# Shaping a nanobody against an SRPBCC domain protein

The target is a bacterial SRPBCC domain-containing protein.

Target sequence: MGNSSSTFEVRVTREFPVPVDSAYAAWTTPELLMQWWGPLGFTCPVANLDVRVGGVSLVAMRAPAQFGGGDMFNTWTYTLVDPPNRLEFEMRFTDANGEAISPADVGIPAGVPDTVPHVVTFASVGEGGSRLSVTEYGYTVEEARDGSQAGLDQCLDKLATLLGDGSTAAVDTRR

Starting nanobody, numbered sequentially along the chain: EVQLVESGGGLVQAGGSLRLSCVASGITVLTSRLAWYRQPPGNERDWVATIVPFGINYADSVKGRFTVSRDNAKNTLYLQMNSLEPEDTATYYCWDDGNDIWGQGTLVTVSS

Co-folded model of the target and the binder:
Amino acid sequence: MGNSSSTFEVRVTREFPVPVDSAYAAWTTPELLMQWWGPLGFTCPVANLDVRVGGVSLVAMRAPAQFGGGDMFNTWTYTLVDPPNRLEFEMRFTDANGEAISPADVGIPAGVPDTVPHVVTFASVGEGGSRLSVTEYGYTVEEARDGSQAGLDQCLDKLATLLGDGSTAAVDTRR
Amino acid sequence: EVQLVESGGGLVQAGGSLRLSCVASGITVLTSRLAWYRQPPGNERDWVATIVPFGINYADSVKGRFTVSRDNAKNTLYLQMNSLEPEDTATYYCWDDGNDIWGQGTLVTVSS
């Protein structure tokens, strides 16, 4: 009992006013993923995607100067691809060549595992809408899970802008 | 509106430890990009560390000695300073990058 560790999960659910196929495409089309991946202040300059079981995508977030600048790379190795409803992949921290590195070397706190399993689901809701759920596994420290979940929430805020919910970005606000 | 209030500074002997606090209002610490800076007497502000939701980056001069953490329930950012050296003497500031808001600072003096 005393030395048993428990894990904490990231869990985020969002609804978008777009069909499931459009939400799925945002995760699987390089030109789309590059517009929303990365929390507030980060950009996504690399999305070399190979979305198939056993495929390996290379994705990067570019840090703002105030966080040291530079690119933080991950590989996503897919374990399930069920378009347009489900993706499962294992995320690892890597260098630009996709070679594994320690998360600590790139400022990731203790309690984030070397490999982070992801489950992403897409379901239809209402007329023409979709529900996205993201679950991440393996966090051993609650604060690390909380921070990673907050970061993912910020990515999904950018995704909501990209998909243009009918009440904001899609409205002709003239710049 | 957005306010950052640092506390915990004081006089400490070389080799000692001190924990600084930055209490925030008007922002949520968990979701903000925040930093610690320090200004040694007669010098410019130097970057110490930056925290984003998922990670923390440290200046080389403090790596392994200083640790940033958050208490989300108290909306507070901490800087735990260990193995302090006279060169760590400075006024320490908390900075909210997103709104470009600084606290008023807390003075740390490390005596030899």

All structures and binding effects here are computed rather than measured, and may be mistaken.

## Contacts across the binding loops

Q: Trial 1 changes the binder's phenylalanine 54 to tryptophan. This CDR2 residue rests against target Pro39, Phe42, Met61, Met72 and Ile108. Would the replacement improve on the parent sequence, our best design so far?

A: No, a large setback is predicted. The variant cannot be placed reliably on the target. Tryptophan suits nonpolar surroundings, but its larger ring system may not fit these ones.

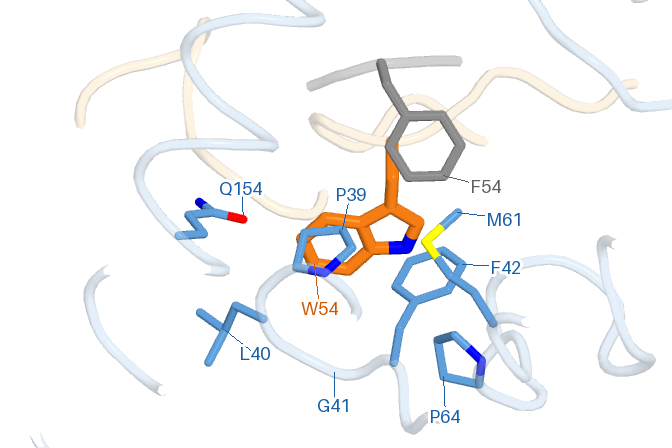
Phenylalanine 54 (gray) to tryptophan (orange), overlaid on the parent's pose, with target residues including Pro39, Phe42 and Met61 in blue. Each close-up shows one of several predicted models, with close polar atoms joined by dashes; the text counts only contacts that most of the models share.

Q: Trial 2 changes valine 52 to asparagine in CDR2, where valine touches target Phe42 and Phe67. Would the nanobody bind better or worse?

A: Much worse, by prediction, and no dependable binding pose emerges. A polar amide is probably a poor substitute for a compact hydrocarbon beside these aromatic rings.

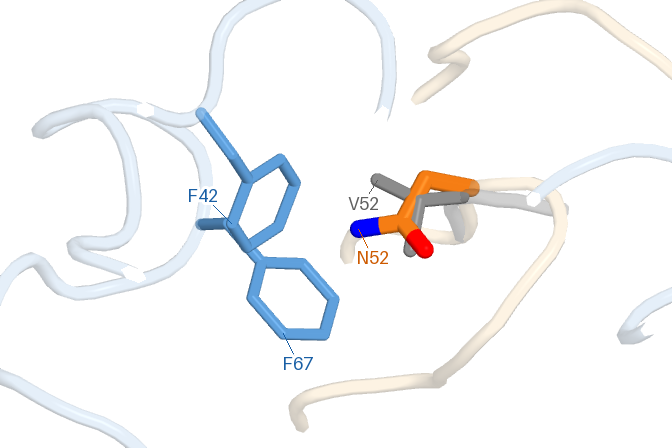
Valine 52 to asparagine, overlaid on the parent's pose beside target Phe42 and Phe67.

Q: Trial 3 changes aspartate 97 to asparagine in CDR3, where aspartate lies against target Gln66. What does this do to affinity?

A: It sharply lowers predicted affinity and leaves the pose uncertain. The side chains are similar in size, so aspartate's charge or its way of accepting hydrogen bonds may matter.

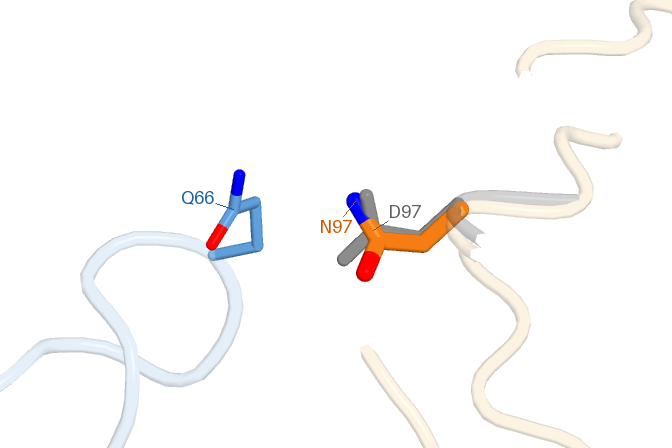
Aspartate 97 to asparagine, overlaid on the parent's pose beside target Gln66.

Q: Trial 4 changes threonine 31 to leucine in CDR1. The threonine's backbone hydrogen-bonds to target Gln154. Claim: this variant is a better binder than the parent sequence. Agree or disagree?

A: Disagree; it is predicted to bind far worse, with no reliable placement. Leucine has the same backbone groups, but its bulk or missing hydroxyl could disturb the loop that presents them.

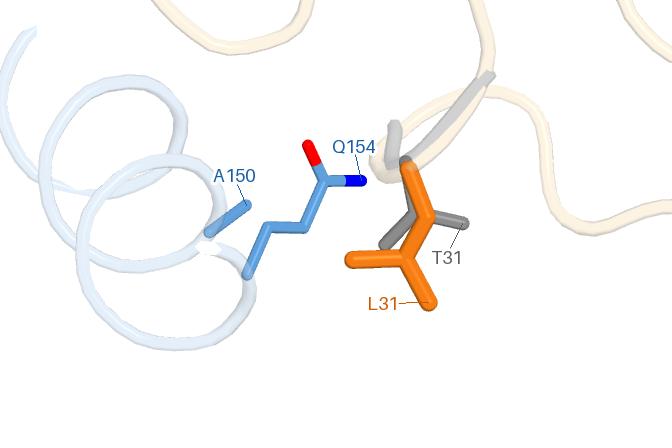
Threonine 31 to leucine, overlaid on the parent's pose near target Ala150 and Gln154.

Q: Trial 5 changes asparagine 57 to glycine in CDR2. The asparagine touches target Phe67 and hydrogen-bonds to its backbone. Would you expect this to help the binder engage?

A: No, modelled engagement is about the same. Glycine makes no lasting contact, while the binder's framework Trp47 now meets target Phe67 and Gly68, perhaps offsetting the loss. The replacement is not kept.

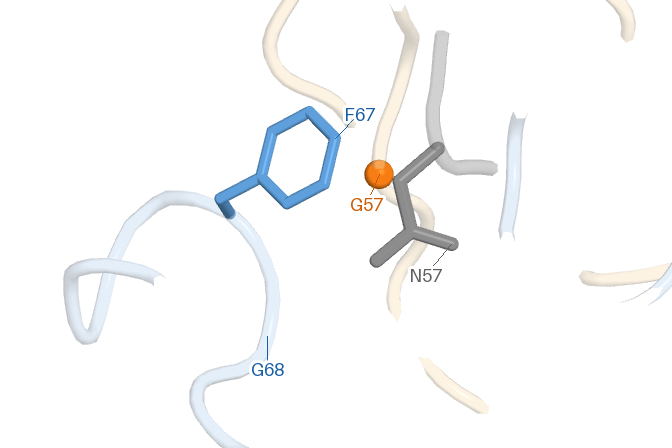
Asparagine 57 to glycine, with target Phe67 and Gly68.

Q: Trial 6 changes the binder's phenylalanine 54 to glutamate, replacing the ring that meets target Pro39, Phe42, Met61, Met72 and Ile108. Would the binder hold on more firmly?

A: No, it is predicted to hold far less firmly, and its position becomes unclear. Burying a negative charge among these nonpolar residues is likely to be costly.

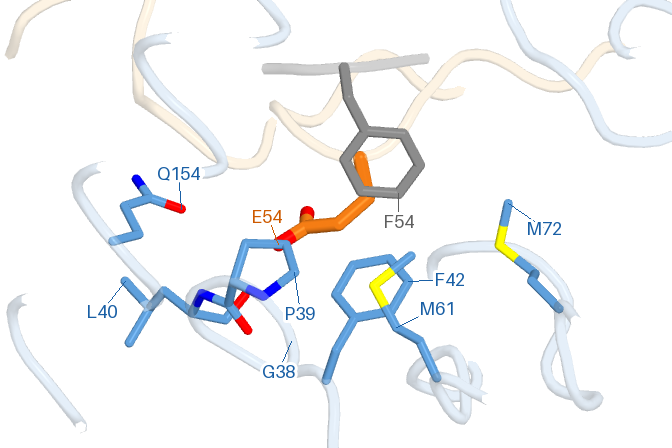
Phenylalanine 54 to glutamate, overlaid on the parent's pose near target Pro39, Phe42, Met61 and Met72.

Q: Trial 7 changes the binder's aspartate 97 to threonine, at the contact with target Gln66. Would this variant improve on the parent sequence?

A: No, the computed result is a major setback, without a trustworthy pose. Asparagine and threonine are both polar but neutral, which strengthens the suspicion that the carboxylate matters, although no salt bridge explains why.

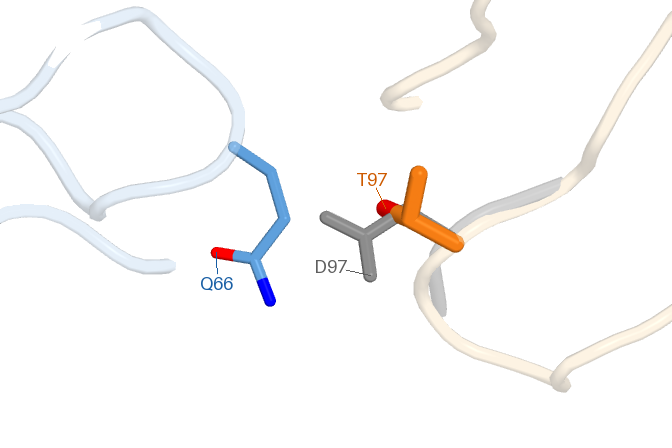
Aspartate 97 to threonine, overlaid on the parent's pose next to target Gln66.

Q: Trial 8 changes leucine 30 to isoleucine in CDR1. The leucine leans on Asp146 and Ala150 of a target helix. Is binding better or worse afterward?

A: Far worse in the prediction, which finds no convincing arrangement. Size and hydrophobicity hardly change, so branching closer to the backbone may be the difficulty.

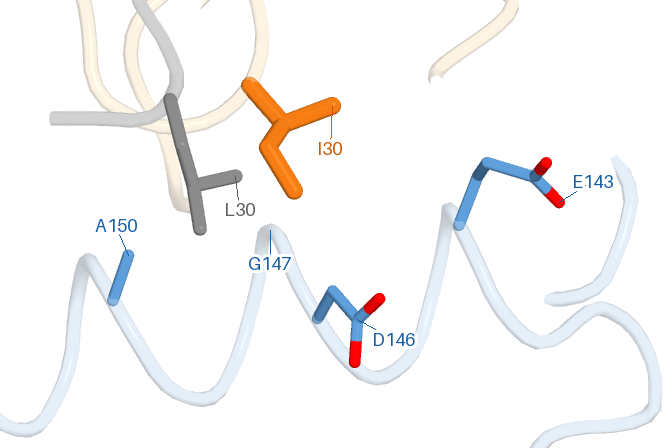
Leucine 30 to isoleucine, with target Glu143, Asp146, Gly147 and Ala150.

## The tip of CDR2

Q: Trial 9 changes the binder's phenylalanine 54 to isoleucine. The parent sequence is still the starting one, with this ring against target Pro39, Phe42, Met61, Met72 and Ile108. What happens to affinity?

A: Predicted affinity rises, and Ile54 enters the parent sequence. It touches only target Pro39, and binder Trp95 loses its contact with target Gln66. The contacts do not explain the gain; possibly a compact side chain, branched at its beta carbon, suits the loop's shape.

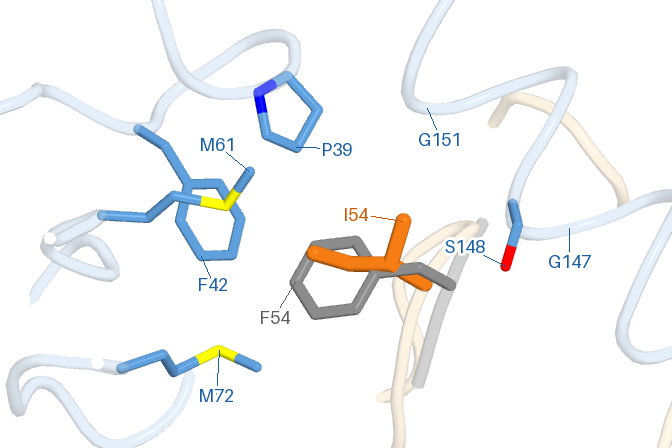
Phenylalanine 54 to isoleucine, with target residues including Pro39, Phe42, Met61 and Met72.

Q: Trial 10 changes proline 53 to leucine in CDR2, where proline sits against target Ala150. Claim: this variant binds better than the new parent sequence. Agree or disagree?

A: Disagree; modelled binding is much worse, and the pose is unresolved. Proline restricts the backbone and takes little room, and either property could matter so near the target helix.

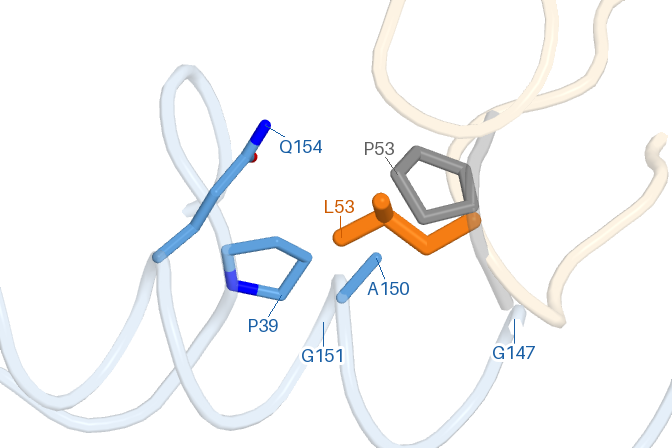
Proline 53 to leucine, with target Pro39, Gly147, Ala150, Gly151 and Gln154.

Q: Trial 11 changes the binder's valine 52 to leucine. The valine still contacts target Phe42 and Phe67. Should this help engagement?

A: No, it is expected to hinder engagement severely, with no clear binding arrangement. Leucine is nonpolar yet fares badly, as asparagine does, suggesting that the site needs valine's shape as well as its hydrophobicity.

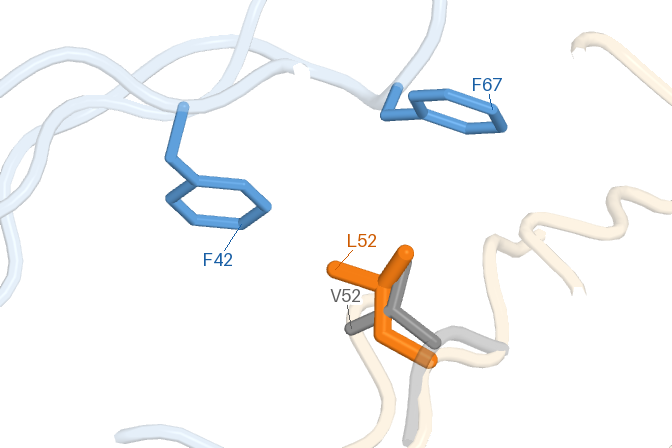
Valine 52 to leucine, beside target Phe42 and Phe67.

Q: Trial 12 changes the binder's isoleucine 54 to leucine, at the contact with target Pro39. Would this give a firmer hold?

A: No, the predicted hold is far weaker, and the binder has no well-defined placement. These side chains are isomers, so the difference probably lies in where they branch.

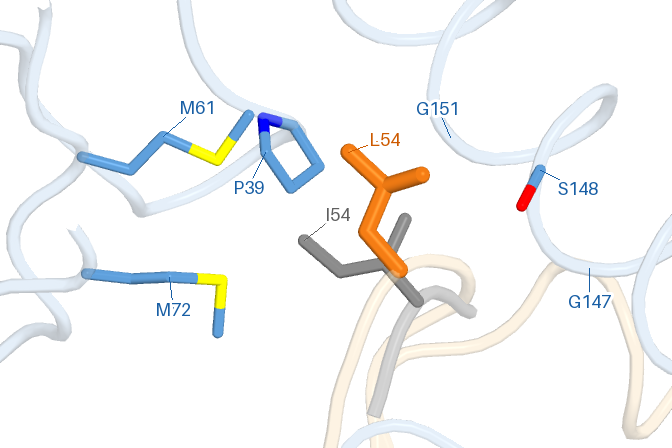
Isoleucine 54 to leucine, with target residues including Pro39, Met61 and Met72.

## CDR1 and CDR2 against the target's loops and helix

Q: Trial 13 changes arginine 33 to asparagine in CDR1. In the current parent sequence, the arginine rests on target Phe67. Would switching to this variant improve the design?

A: Yes, a large improvement is predicted, and Asn33 is carried forward with Ile54. It keeps the contact with target Phe67 and hydrogen-bonds to the backbone of target Leu40, as arginine does in the starting design. Binder Leu30 loses touch with target Ala150. A short, neutral amide may make the hydrogen bond at less cost than a long, flexible, charged side chain.

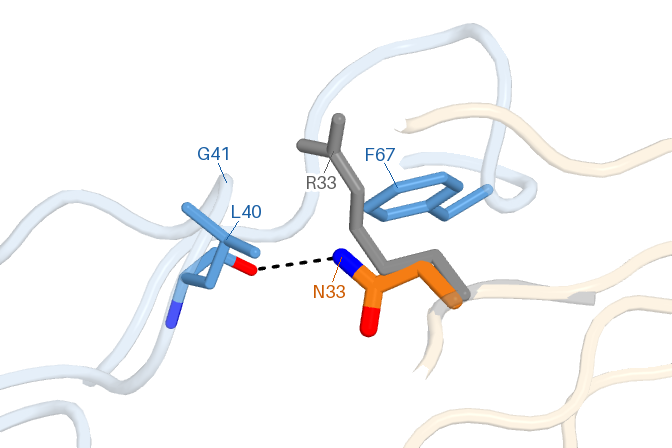
Arginine 33 to asparagine, with target Leu40, Gly41 and Phe67.

Q: Trial 14 again changes the binder's proline 53 to leucine, now with Asn33 present. Here the proline touches target Gly147 and Ala150. Would binding be better or worse?

A: Much worse, according to the prediction, and again no pose can be trusted. The preference for proline survives the change in CDR1, consistent with a local need for stiffness or a close fit.

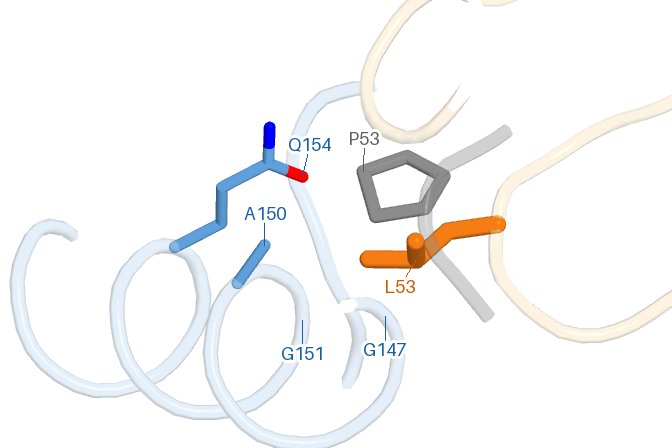
Proline 53 to leucine, with target Gly147, Ala150, Gly151 and Gln154.

Q: Trial 15 repeats valine 52 to leucine in this newer parent sequence, where the valine still meets target Phe42 and Phe67. What does it do to affinity?

A: It greatly lowers computed affinity, leaving the binder's position in doubt. In both backgrounds, leucine's longer reach may crowd the target's rings.

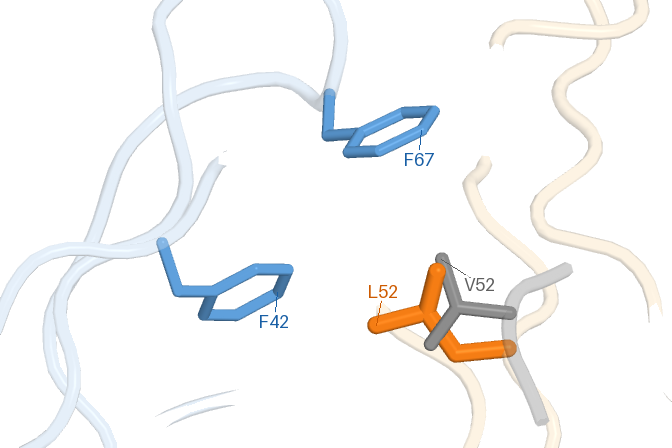
Valine 52 to leucine, with target Phe42 and Phe67.

Q: Trial 16 changes isoleucine 56 to phenylalanine in CDR2. The isoleucine shares a backbone-to-backbone hydrogen bond with target Gly107. Claim: the variant is a better binder. Agree or disagree?

A: Agree, it is predicted to bind better, and Phe56 joins the parent sequence. The hydrogen bond remains, and the residue now also lies against target Gly107, Ile108 and Pro109. Its broad ring probably covers nonpolar loop surface that isoleucine leaves exposed.

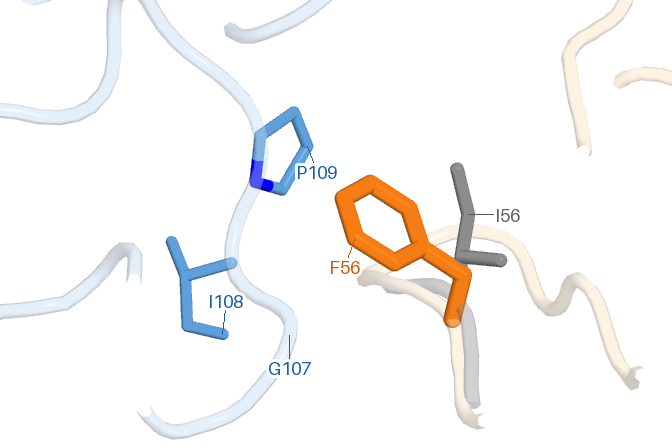
Isoleucine 56 to phenylalanine, with target Gly107, Ile108 and Pro109.

Q: Trial 17 changes the binder's isoleucine 54 to phenylalanine, restoring the starting residue where isoleucine touches target Pro39. Would you expect that to help engagement?

A: No, modelled engagement suffers greatly. The ring reaches target Pro39, Phe42, Met61 and Met72, so wider contact does not guarantee a better design. This agrees with trial 9, and again the contacts do not account for the preference.

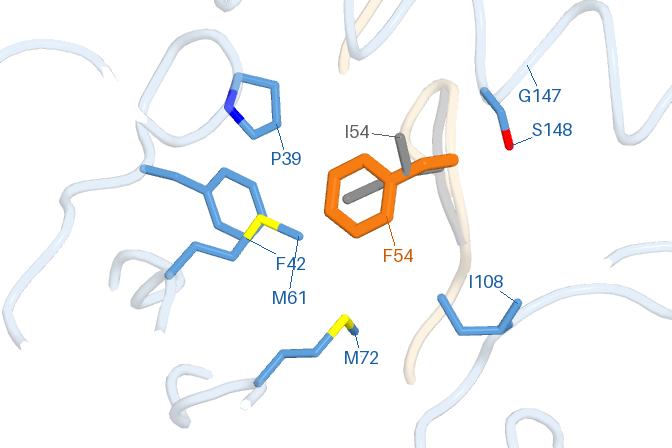
Isoleucine 54 to phenylalanine, with target residues including Pro39, Phe42, Met61 and Met72.

Q: Trial 18 changes the binder's proline 53 to histidine, where proline meets target Gly147 and Ala150. Would the binder hold the target more firmly?

A: No, much less firmly in the prediction. The pose shifts, with histidine touching target Pro39 and Gly151. Binder Asn33 gains a hydrogen bond to target Gln154, binder Ala35 meets target Phe67, and binder Thr50 hydrogen-bonds to that residue's backbone. However, binder Val52 leaves target Phe67, and binder Ile54 leaves target Pro39. Like leucine, histidine may be too bulky or allow too much backbone freedom to seat CDR2 well.

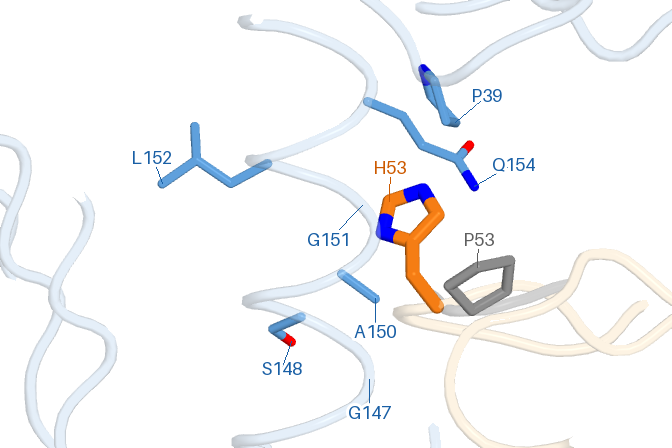
Proline 53 to histidine, with target residues including Pro39, Gly147, Ala150 and Gly151.

## The whole interface

The best design comes from trial 16 and combines arginine 33 to asparagine, phenylalanine 54 to isoleucine and isoleucine 56 to phenylalanine. It is predicted to bind far better than the starting nanobody, with a confidently modelled interface.

Final sequence: EVQLVESGGGLVQAGGSLRLSCVASGITVLTSNLAWYRQPPGNERDWVATIVPIGFNYADSVKGRFTVSRDNAKNTLYLQMNSLEPEDTATYYCWDDGNDIWGQGTLVTVSS

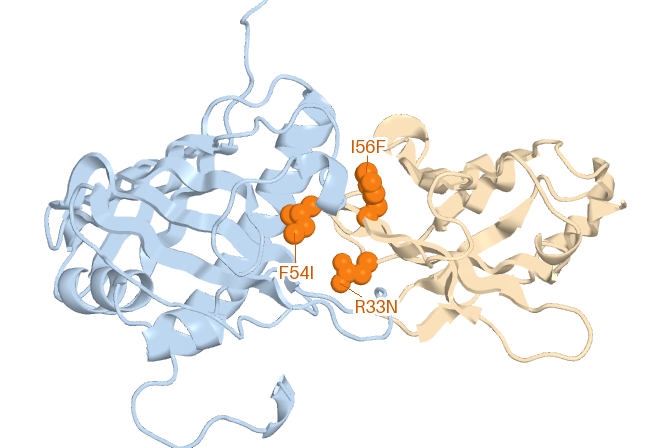
The whole final complex, with the target pale blue, the binder pale orange and the side chains that differ from the start as orange spheres.

The predictions favor a precisely shaped, nonpolar CDR2. It places a small valine at 52 against target Phe42 and Phe67, proline at 53 against the target helix, and isoleucine at 54 beside target Pro39. An aromatic ring is favored at 56, along the target loop from Gly107 to Pro109. Binder position 57 appears less demanding, since it tolerates glycine.

Around this core, the predictions favor short polar residues. Binder Asn33 hydrogen-bonds to the backbone of target Leu40, the backbone of binder Thr31 to target Gln154, and binder Asp97 to target Gln66. Leucine is preferred to isoleucine at binder position 30, beside target Asp146. Binder Trp47, Thr50 and Trp95 also meet the target loop from Gln66 to Gly68, though no trial tests them.

The predictions argue against larger residues at binder positions 31, 52 and 53, a polar amide at 52, and removal of the carboxylate at 97. At 54, they disfavor aromatic rings, glutamate and even leucine. Against this target, side-chain shape appears to matter as much as chemical class.